Q: The target is an MPN domain-containing protein from Bacillales.

Target sequence: MNGIRDVVREEQPRERLLLEGAGSLSNRELLAVLLRTGSKEETVLKLSDKILHQFDGLRMLKDATLEELISIHGVGISKASQLMAAFELGRRMVRLEYQNRYSIRSPEDCAKYMMEEMRFLQQEHFVCLYLNTKNQVIHRQTIFIGSLNTSIVHPREVFKEAFRRAAASIICLHNHPSGDPLSIV

Starting binder sequence: DERFRNLAIRLLQPSDDPDVVLKIIFYTARGPKIITAEVRPNDDRLDVDLVGLREDGRAVLASPSYREMLDIIMQGYAEFYGYRGFRIRIVN

Predicted complex (target, then binder):
């Protein structure tokens, strides 16, 4: 790690990422990792500060165009392309997660959830779904599996978890493989 | 064939205070059935008063499967608040 002796901790974002994880880094440090290098005139951390200042933090940066990015001295097409690719991947990750959330407002929605998410269950399950104010499933917890007192989670933990997650509501599902599906036929 | 059954019960709002009104929604094949429960401490248990219960709500509670789910959840609710159990009462 050549140069580590002469560099303050805040100027080694890659090393901090490896040692402490990406979540420990500031926005300027994350940008510095993405950009890798600065210019002849400034360090990568200083360039990252300039970018964040130009776009009022992340708020405007997420929608920056190529032309807006390359207008910043020290940001050429290569660096701008790297940033735009990273932001697009982030948008897709958020979009994918949003697409996969189930909205449950009816027995049919519950059945669809079970068919798509729990379709291989061969035993009796008692499952609690935690919903946000938009009725989207934000968490699932299995209380027991099988014929009886084989509890994985004590029922009192159901409500403890609801408060931890700020759930607006709880739906409890009971899959009884030998039971009668009510009136659905 | 009676080998498979899907049931859902929904509690609208968890609270950190057991002195609360709960809206319990049973998702049935004929649509959602909303039951209002008034929950109050009574010594070492919670009294769960089902208020304004109509004929279709009584039919849902007569189903062993829905009743079993309600009993499991209400027992967990009582224990979460430090009570030994609960007692369901039907109130006009």
């Amino acid at each position: 790690m050549n140069g580590i002796r002469d560099v303050v901790r805040e100027e080694q974002p890659r090393e901090r990422l490896l040692l402490e994880g990406a979540g420990s880094l500031s926005n300027r440090e994350l940008l510095a990792v993405l950009l890798r290098t600065g210019s002849k005139e400034e360090t990568v951390l200083k360039l990252s500060d300039k970018i964040l200042h130009q776009f009022d933090g992340l708020r405007m940066l997420k929608d920056a165009t190529l032309e807006e990015l390359i207008s910043i001295h020290g940001v050429g097409i290569s660096k701008a392309s790297q940033l735009m690719a990273a932001f697009e991947l982030g948008r897709r990750m958020v979009r994918l997660e949003y697409q996969n959330r189930y909205s449950i407002r009816s027995p049919e929605d519950c059945a669809k959830y079970m068919m798509e998410e729990m379709r291989f269950l061969q035993q009796e399950h008692f499952v609690c779904l935690y919903l946000n104010t938009k009725n989207q499933v934000i968490h699932r917890q299995t209380i027991f599996i099988g014929s009886l007192n084989t509890s994985i989670v004590h029922p009192r933990e159901v409500f403890k978890e609801a408060f931890r997650r700020a759930a607006a509501s709880i739906i409890c599902l009971h899959n009884h493989p030998s039971g009668d599906p009510l009136s659905i036929v | 064939d009676e080998r498979f059954r899907n049931l859902a019960i929904r509690l609208l709002q968890p609270s950190d205070d057991p002195d609360v009104v709960l809206k319990i929604i049973f998702y049935t094949a004929r649509g959602p059935k909303i039951i209002t429960a008034e929950v109050r401490p009574n010594d070492d248990r919670l009294d769960v008063d089902l208020v304004g219960l109509r004929e279709d709500g009584r039919a849902v509670l007569a189903s062993p499967s829905y009743r079993e789910m309600l009993d499991i959840i209400m027992q967990g609710y009582a224990e979460f608040y430090g009570y030994r159990g609960f007692r369901i009462r039907i109130v006009n």

A: All structures and changes in binding discussed here are computer predictions, with nothing measured at the bench.

Q: What does L to F at binder position 7 do?

A: The variant is predicted to bind better and becomes the running best. Both residues, on the binder's first strand, make the same backbone hydrogen bond with target H174, so the contacts leave the gain unexplained.

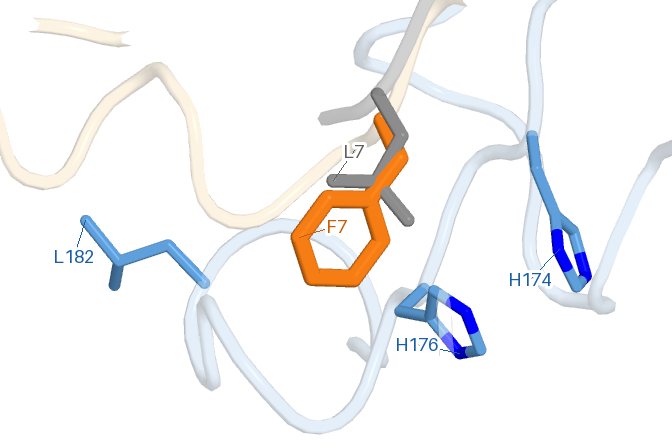
L to F at position 7 beside target H174, H176 and L182, with the old side chain gray, the new one orange and target residues blue. Each close-up shows one of several predicted models, with close polar atoms joined by dashes; the text follows the consensus of the predictions, so the two can differ.

Q: How about N to G at position 6 with R to A at position 10?

A: Predicted binding is about the same, so neither is kept. Binder N6, in a loop, loses its packing on target M114 and N175 and its hydrogen bond to H176's backbone. Position 10 gives up target N135 and I171. The binder repositions, which may compensate.

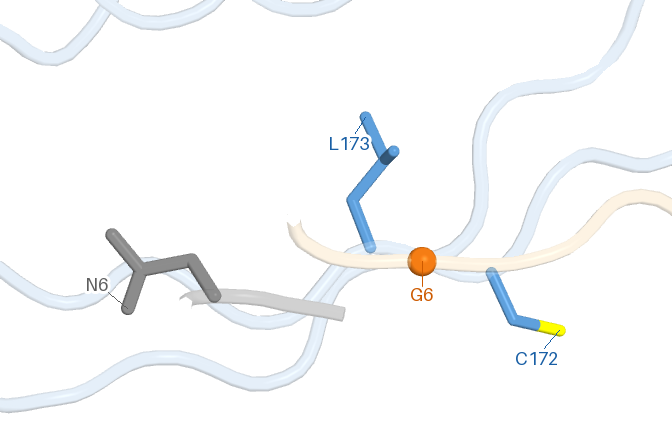
N to G at position 6 near target C172 and L173, with the old binder overlaid on the new pose.

Q: And I to N at position 9 with D to E at position 16?

A: This pair is predicted to bind far worse. Binder I9 pairs its backbone with target C172, while D16 only grazes F163. The variant has no reliable placement. Polar asparagine may unsettle the strand, but the two effects cannot be separated.

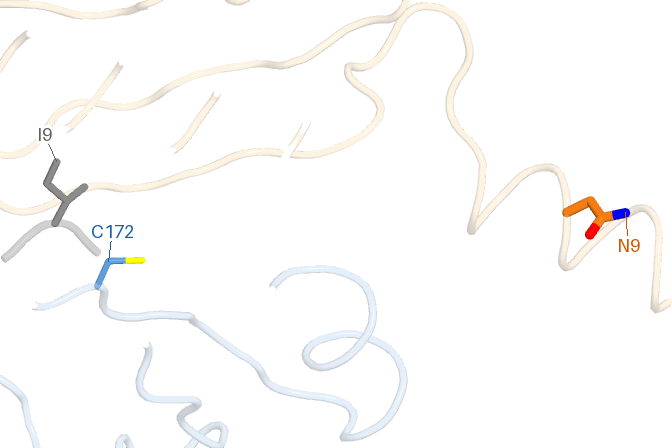
I to N at position 9 near target C172, with the variant overlaid on the earlier pose.

Q: What about I to L at position 9 with L to F at position 12?

A: The variant is predicted to bind about as well and is set aside. Position 9 stays hydrophobic, though its backbone bond to target C172 fades to light contact. Either residue at 12 merely brushes target A168.

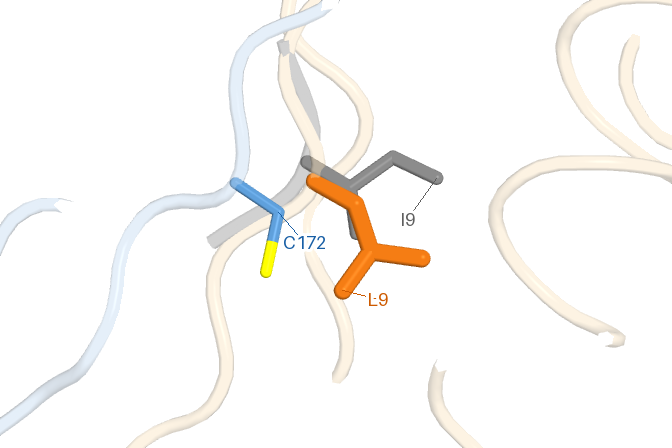
L replacing I at position 9, beside target C172.

Q: What follows from G to L at position 31 with I to V at position 72?

A: Together they are predicted to bind far better, giving a new running best. Loop residue L31 has no lasting target contact. On the second helix, the smaller V72 keeps target F144 and P155 but loses F126. The binder shifts, and its R5 gains hydrogen bonds with target H174 and H176. That may explain the improvement, though neither change can be credited alone.

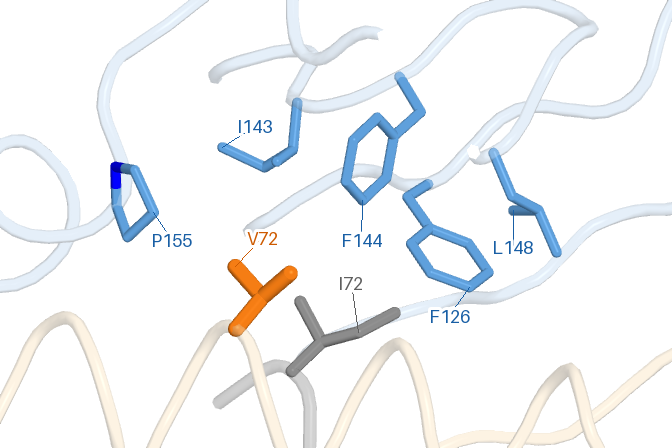
I to V at position 72 among target F126, F144 and P155.

Q: What happens with Q to I at position 75?

A: Predicted binding hardly moves, and Q75 stays. Both side chains rest against target P155, so extra hydrophobicity seems to offer little at this helix position.

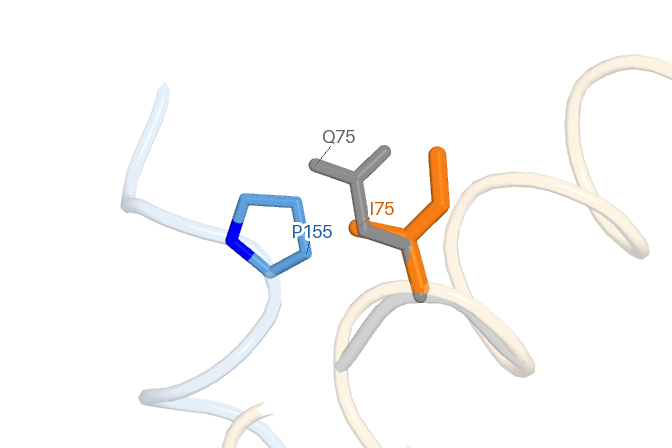
Q to I at position 75 against target P155.

Q: And G to A at position 76?

A: It is predicted to bind far worse. Binder G76 lightly touches target P155, R156 and F159. Alanine packs against P155 and F159, but binder R5 and I9 lose contacts. The helix probably sits so close that even a methyl group disturbs the fit.

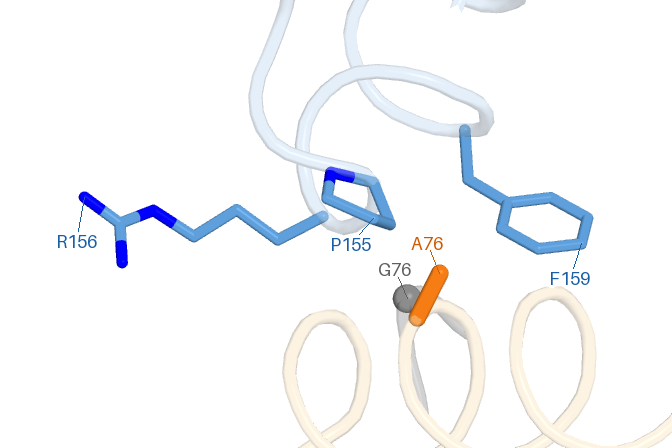
G to A at position 76 facing target P155, R156 and F159.

Q: How does L to H at position 11 fare?

A: Far worse binding is predicted. Binder L11 packs against target F159, I170 and C172 and pairs its backbone with I170. Histidine only skims A168 and S169 as the binder shifts. A polar ring seems poorly suited to this hydrophobic patch.

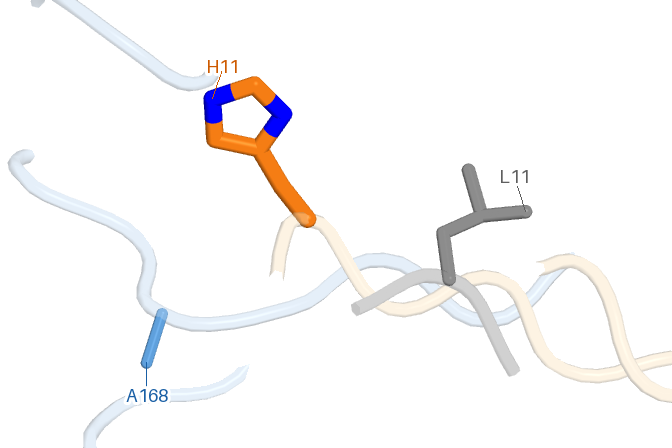
L to H at position 11 near target A168, with the old binder overlaid on the new pose.

Q: What about F to L at position 7 with V to L at position 60?

A: There is no clear difference in predicted binding, so both are dropped. L7 preserves the packing and backbone bond with target H174, and position 60 stays off the interface. Phenylalanine's earlier advantage may depend on context.

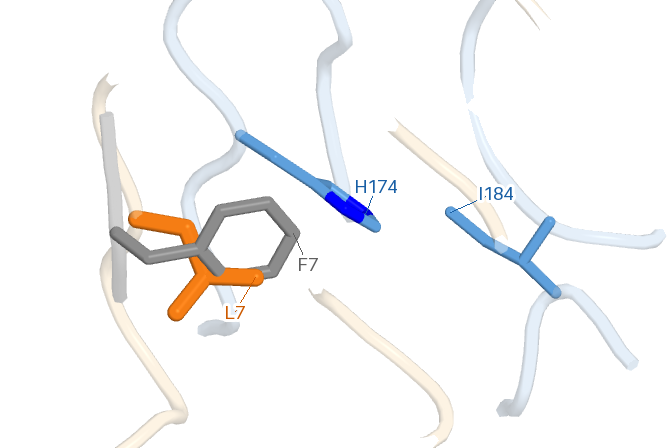
F to L at position 7 near target H174 and I184.

Q: And R to A at position 10 by itself?

A: It is predicted to bind about equally well, and R10 remains. Arginine's hydrogen bonds to target I104 and N135 disappear, along with its packing on I171. In a shifted pose, A10 pairs with the backbone of target C172, perhaps offsetting those losses.

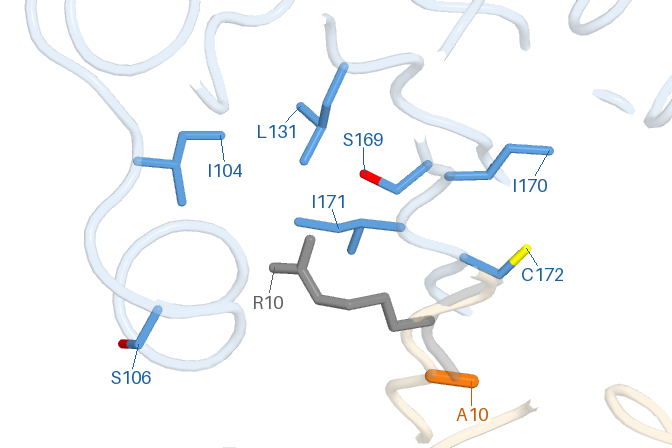
R to A at position 10 near target I104, I171 and C172.

Q: What does M to Y at position 69 do?

A: Predicted binding holds steady, and the change is not kept. On the second helix, tyrosine retains target F126 and H174 while trading C172 and L173 for F144 and L148. This largely hydrophobic surface appears to accept either bulky side chain.

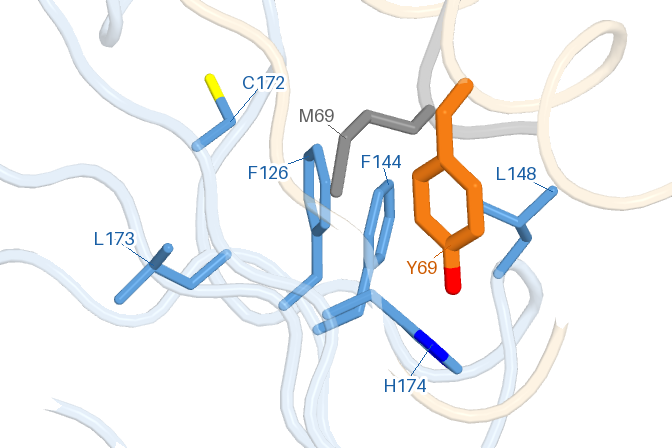
M to Y at position 69 among target F126, F144, L148, C172 and H174.

Q: How about F to D at position 4 with V to I at position 72?

A: This variant is predicted to bind better and takes over as the running best. Loop position 4 loses a faint touch on target H174. I72 regains target F126, and binder F7 now packs against H176. Fuller hydrophobic packing could help, as could removing a little-used phenylalanine; their shares are unknown.

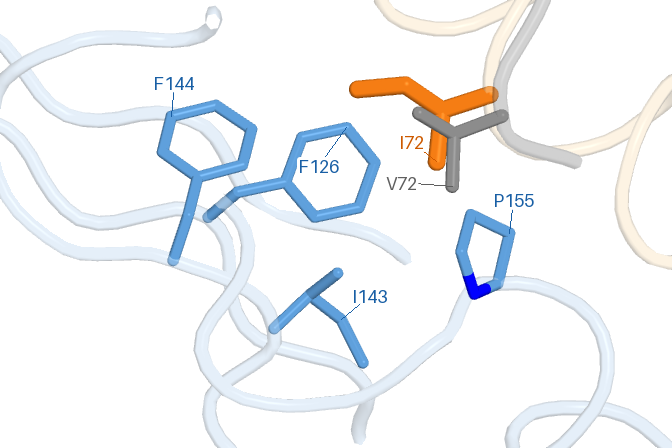
V to I at position 72 beside target F126, F144 and P155.

Q: And S to D at position 65?

A: The variant is predicted to bind worse. Serine on the second helix just reaches target H174 and H176, whereas aspartate makes no lasting contact. Binder F7 loses target H176 and binder M69 loses L173, suggesting that the charged group disturbs nearby packing.

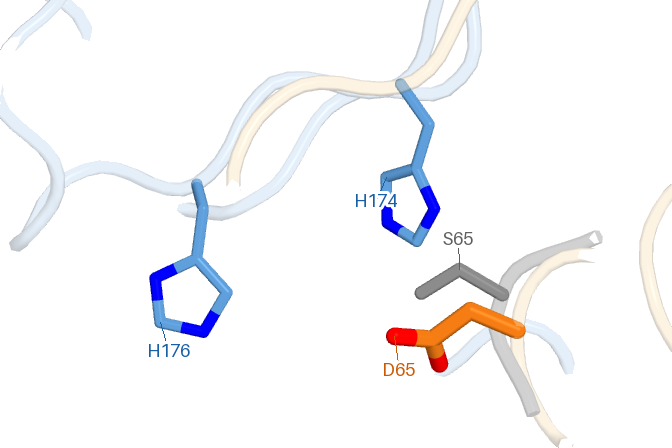
S to D at position 65 near target H174 and H176.

Q: What about F to L at position 7 with L to Q at position 11?

A: The pair is predicted to bind far worse. The binder moves, both positions disengage, and its I9 loses the backbone bond to target C172. Polar Q11 is the likelier cause, since leucine at 7 is tolerated earlier and histidine at 11 is not.

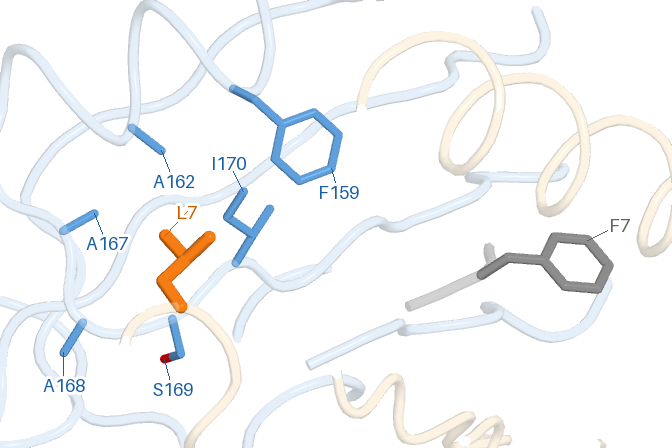
F to L at position 7, with target F159, A168, S169 and I170 drawn and the old binder overlaid on the new pose.

Q: What comes of F to Y at position 80?

A: Predicted binding is essentially unchanged, so F80 stays. Both rings lie against target F159 and K160, and the added hydroxyl apparently contributes little.

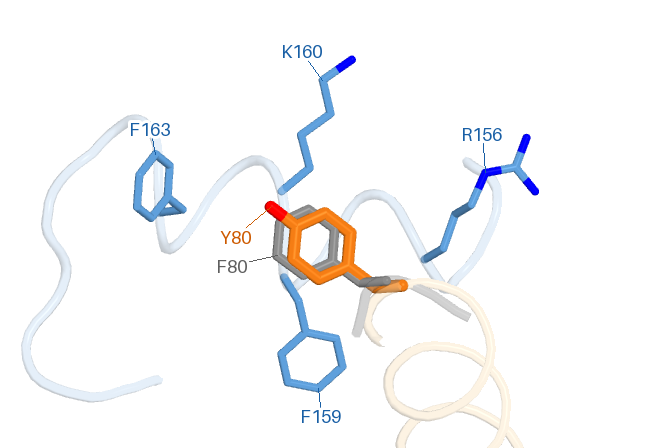
F to Y at position 80 by target F159, K160 and F163.

Q: And I to A at position 73?

A: It is predicted to bind much as before and is not adopted. Isoleucine packs on target F126, F159 and C172, while alanine only grazes F159. The contacts do not explain why losing so much costs so little.

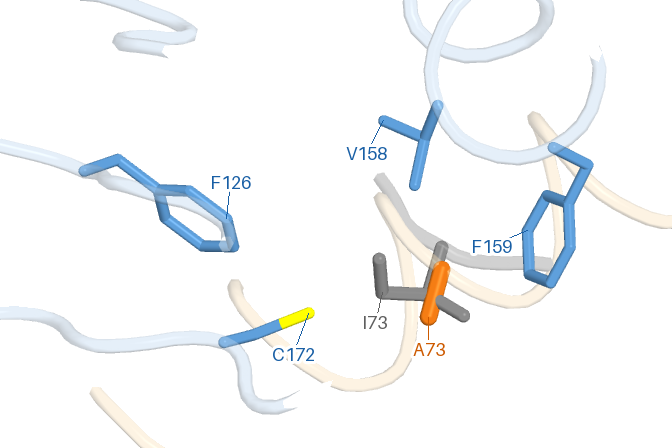
I to A at position 73 facing target F126, F159 and C172.

Q: How about R to I at position 3 with Y to W at position 77?

A: The variant is predicted to bind far worse. Position 3 loses only a light touch on target S178. W77 still meets target F159, but binder I73 loses that residue and binder L11 loses C172. The larger ring may crowd its neighbours, though the change at 3 could contribute.

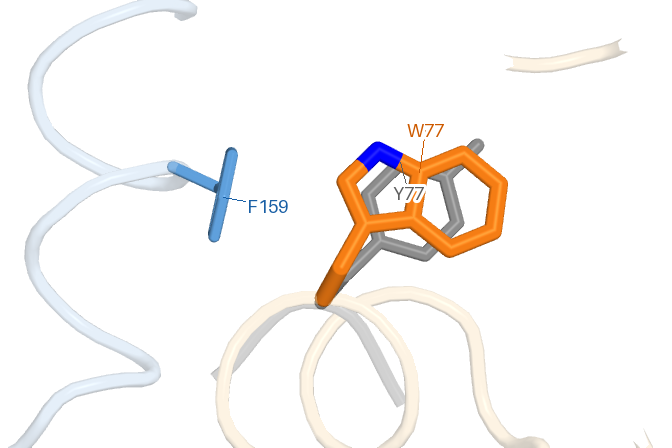
Y to W at position 77 against target F159.

Q: What does I to L at position 72 do?

A: Predicted binding stays level, and I72 is retained. Leucine keeps target F126, F144 and P155 and adds I143 and L148, while binder I73 loses F126. The packing seems redistributed without net benefit.

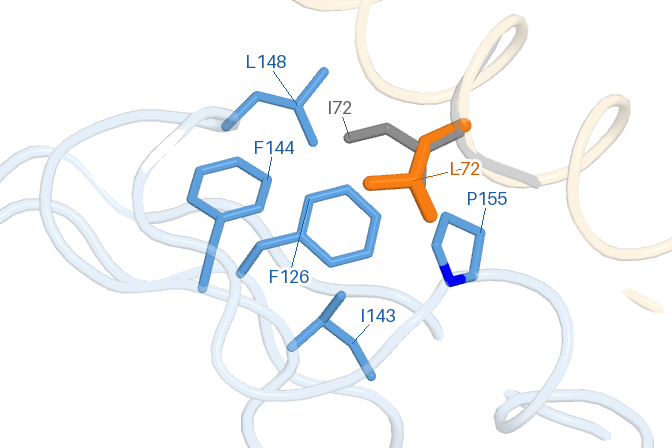
I to L at position 72 among target F126, I143, F144, L148 and P155.

Q: Which design is best overall?

A: It carries F to D at position 4, L to F at position 7 and G to L at position 31, with isoleucine restored at 72. Its interface is confidently modelled, and it is predicted to bind far better than the start.

Final sequence: DERDRNFAIRLLQPSDDPDVVLKIIFYTARLPKIITAEVRPNDDRLDVDLVGLREDGRAVLASPSYREMLDIIMQGYAEFYGYRGFRIRIVN

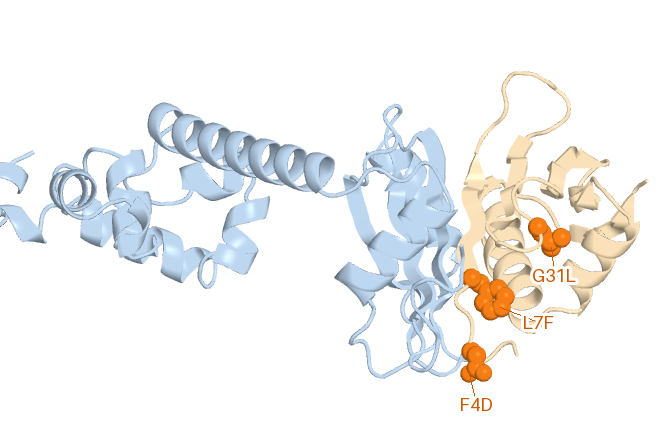
The final complex, with the target pale blue, the binder pale orange and side chains that differ from the start as orange spheres.

Q: What does this target want from a binder?

A: The predictions favor a strand whose positions 7, 9 and 11 pair backbones with target H174, C172 and I170. Hydrophobic side chains suit all three, especially leucine at 11, while the hydrogen bonds from binder N6 and R10 appear dispensable.

They also favor a helix covering target F126, F144, P155 and F159, with methionine or tyrosine at 69, a branched hydrophobic residue at 72, glycine at 76, tyrosine at 77 and an aromatic ring at 80. Position 73 tolerates alanine. Binder Y27 packs on target P107 and C110, and binder E79 forms a salt bridge with target R156, though neither is varied.

The predictions argue against polar residues at 11, added bulk at 76 and aspartate at 65. Asparagine at 9 and tryptophan at 77 are also suspect, though each appears only alongside another change.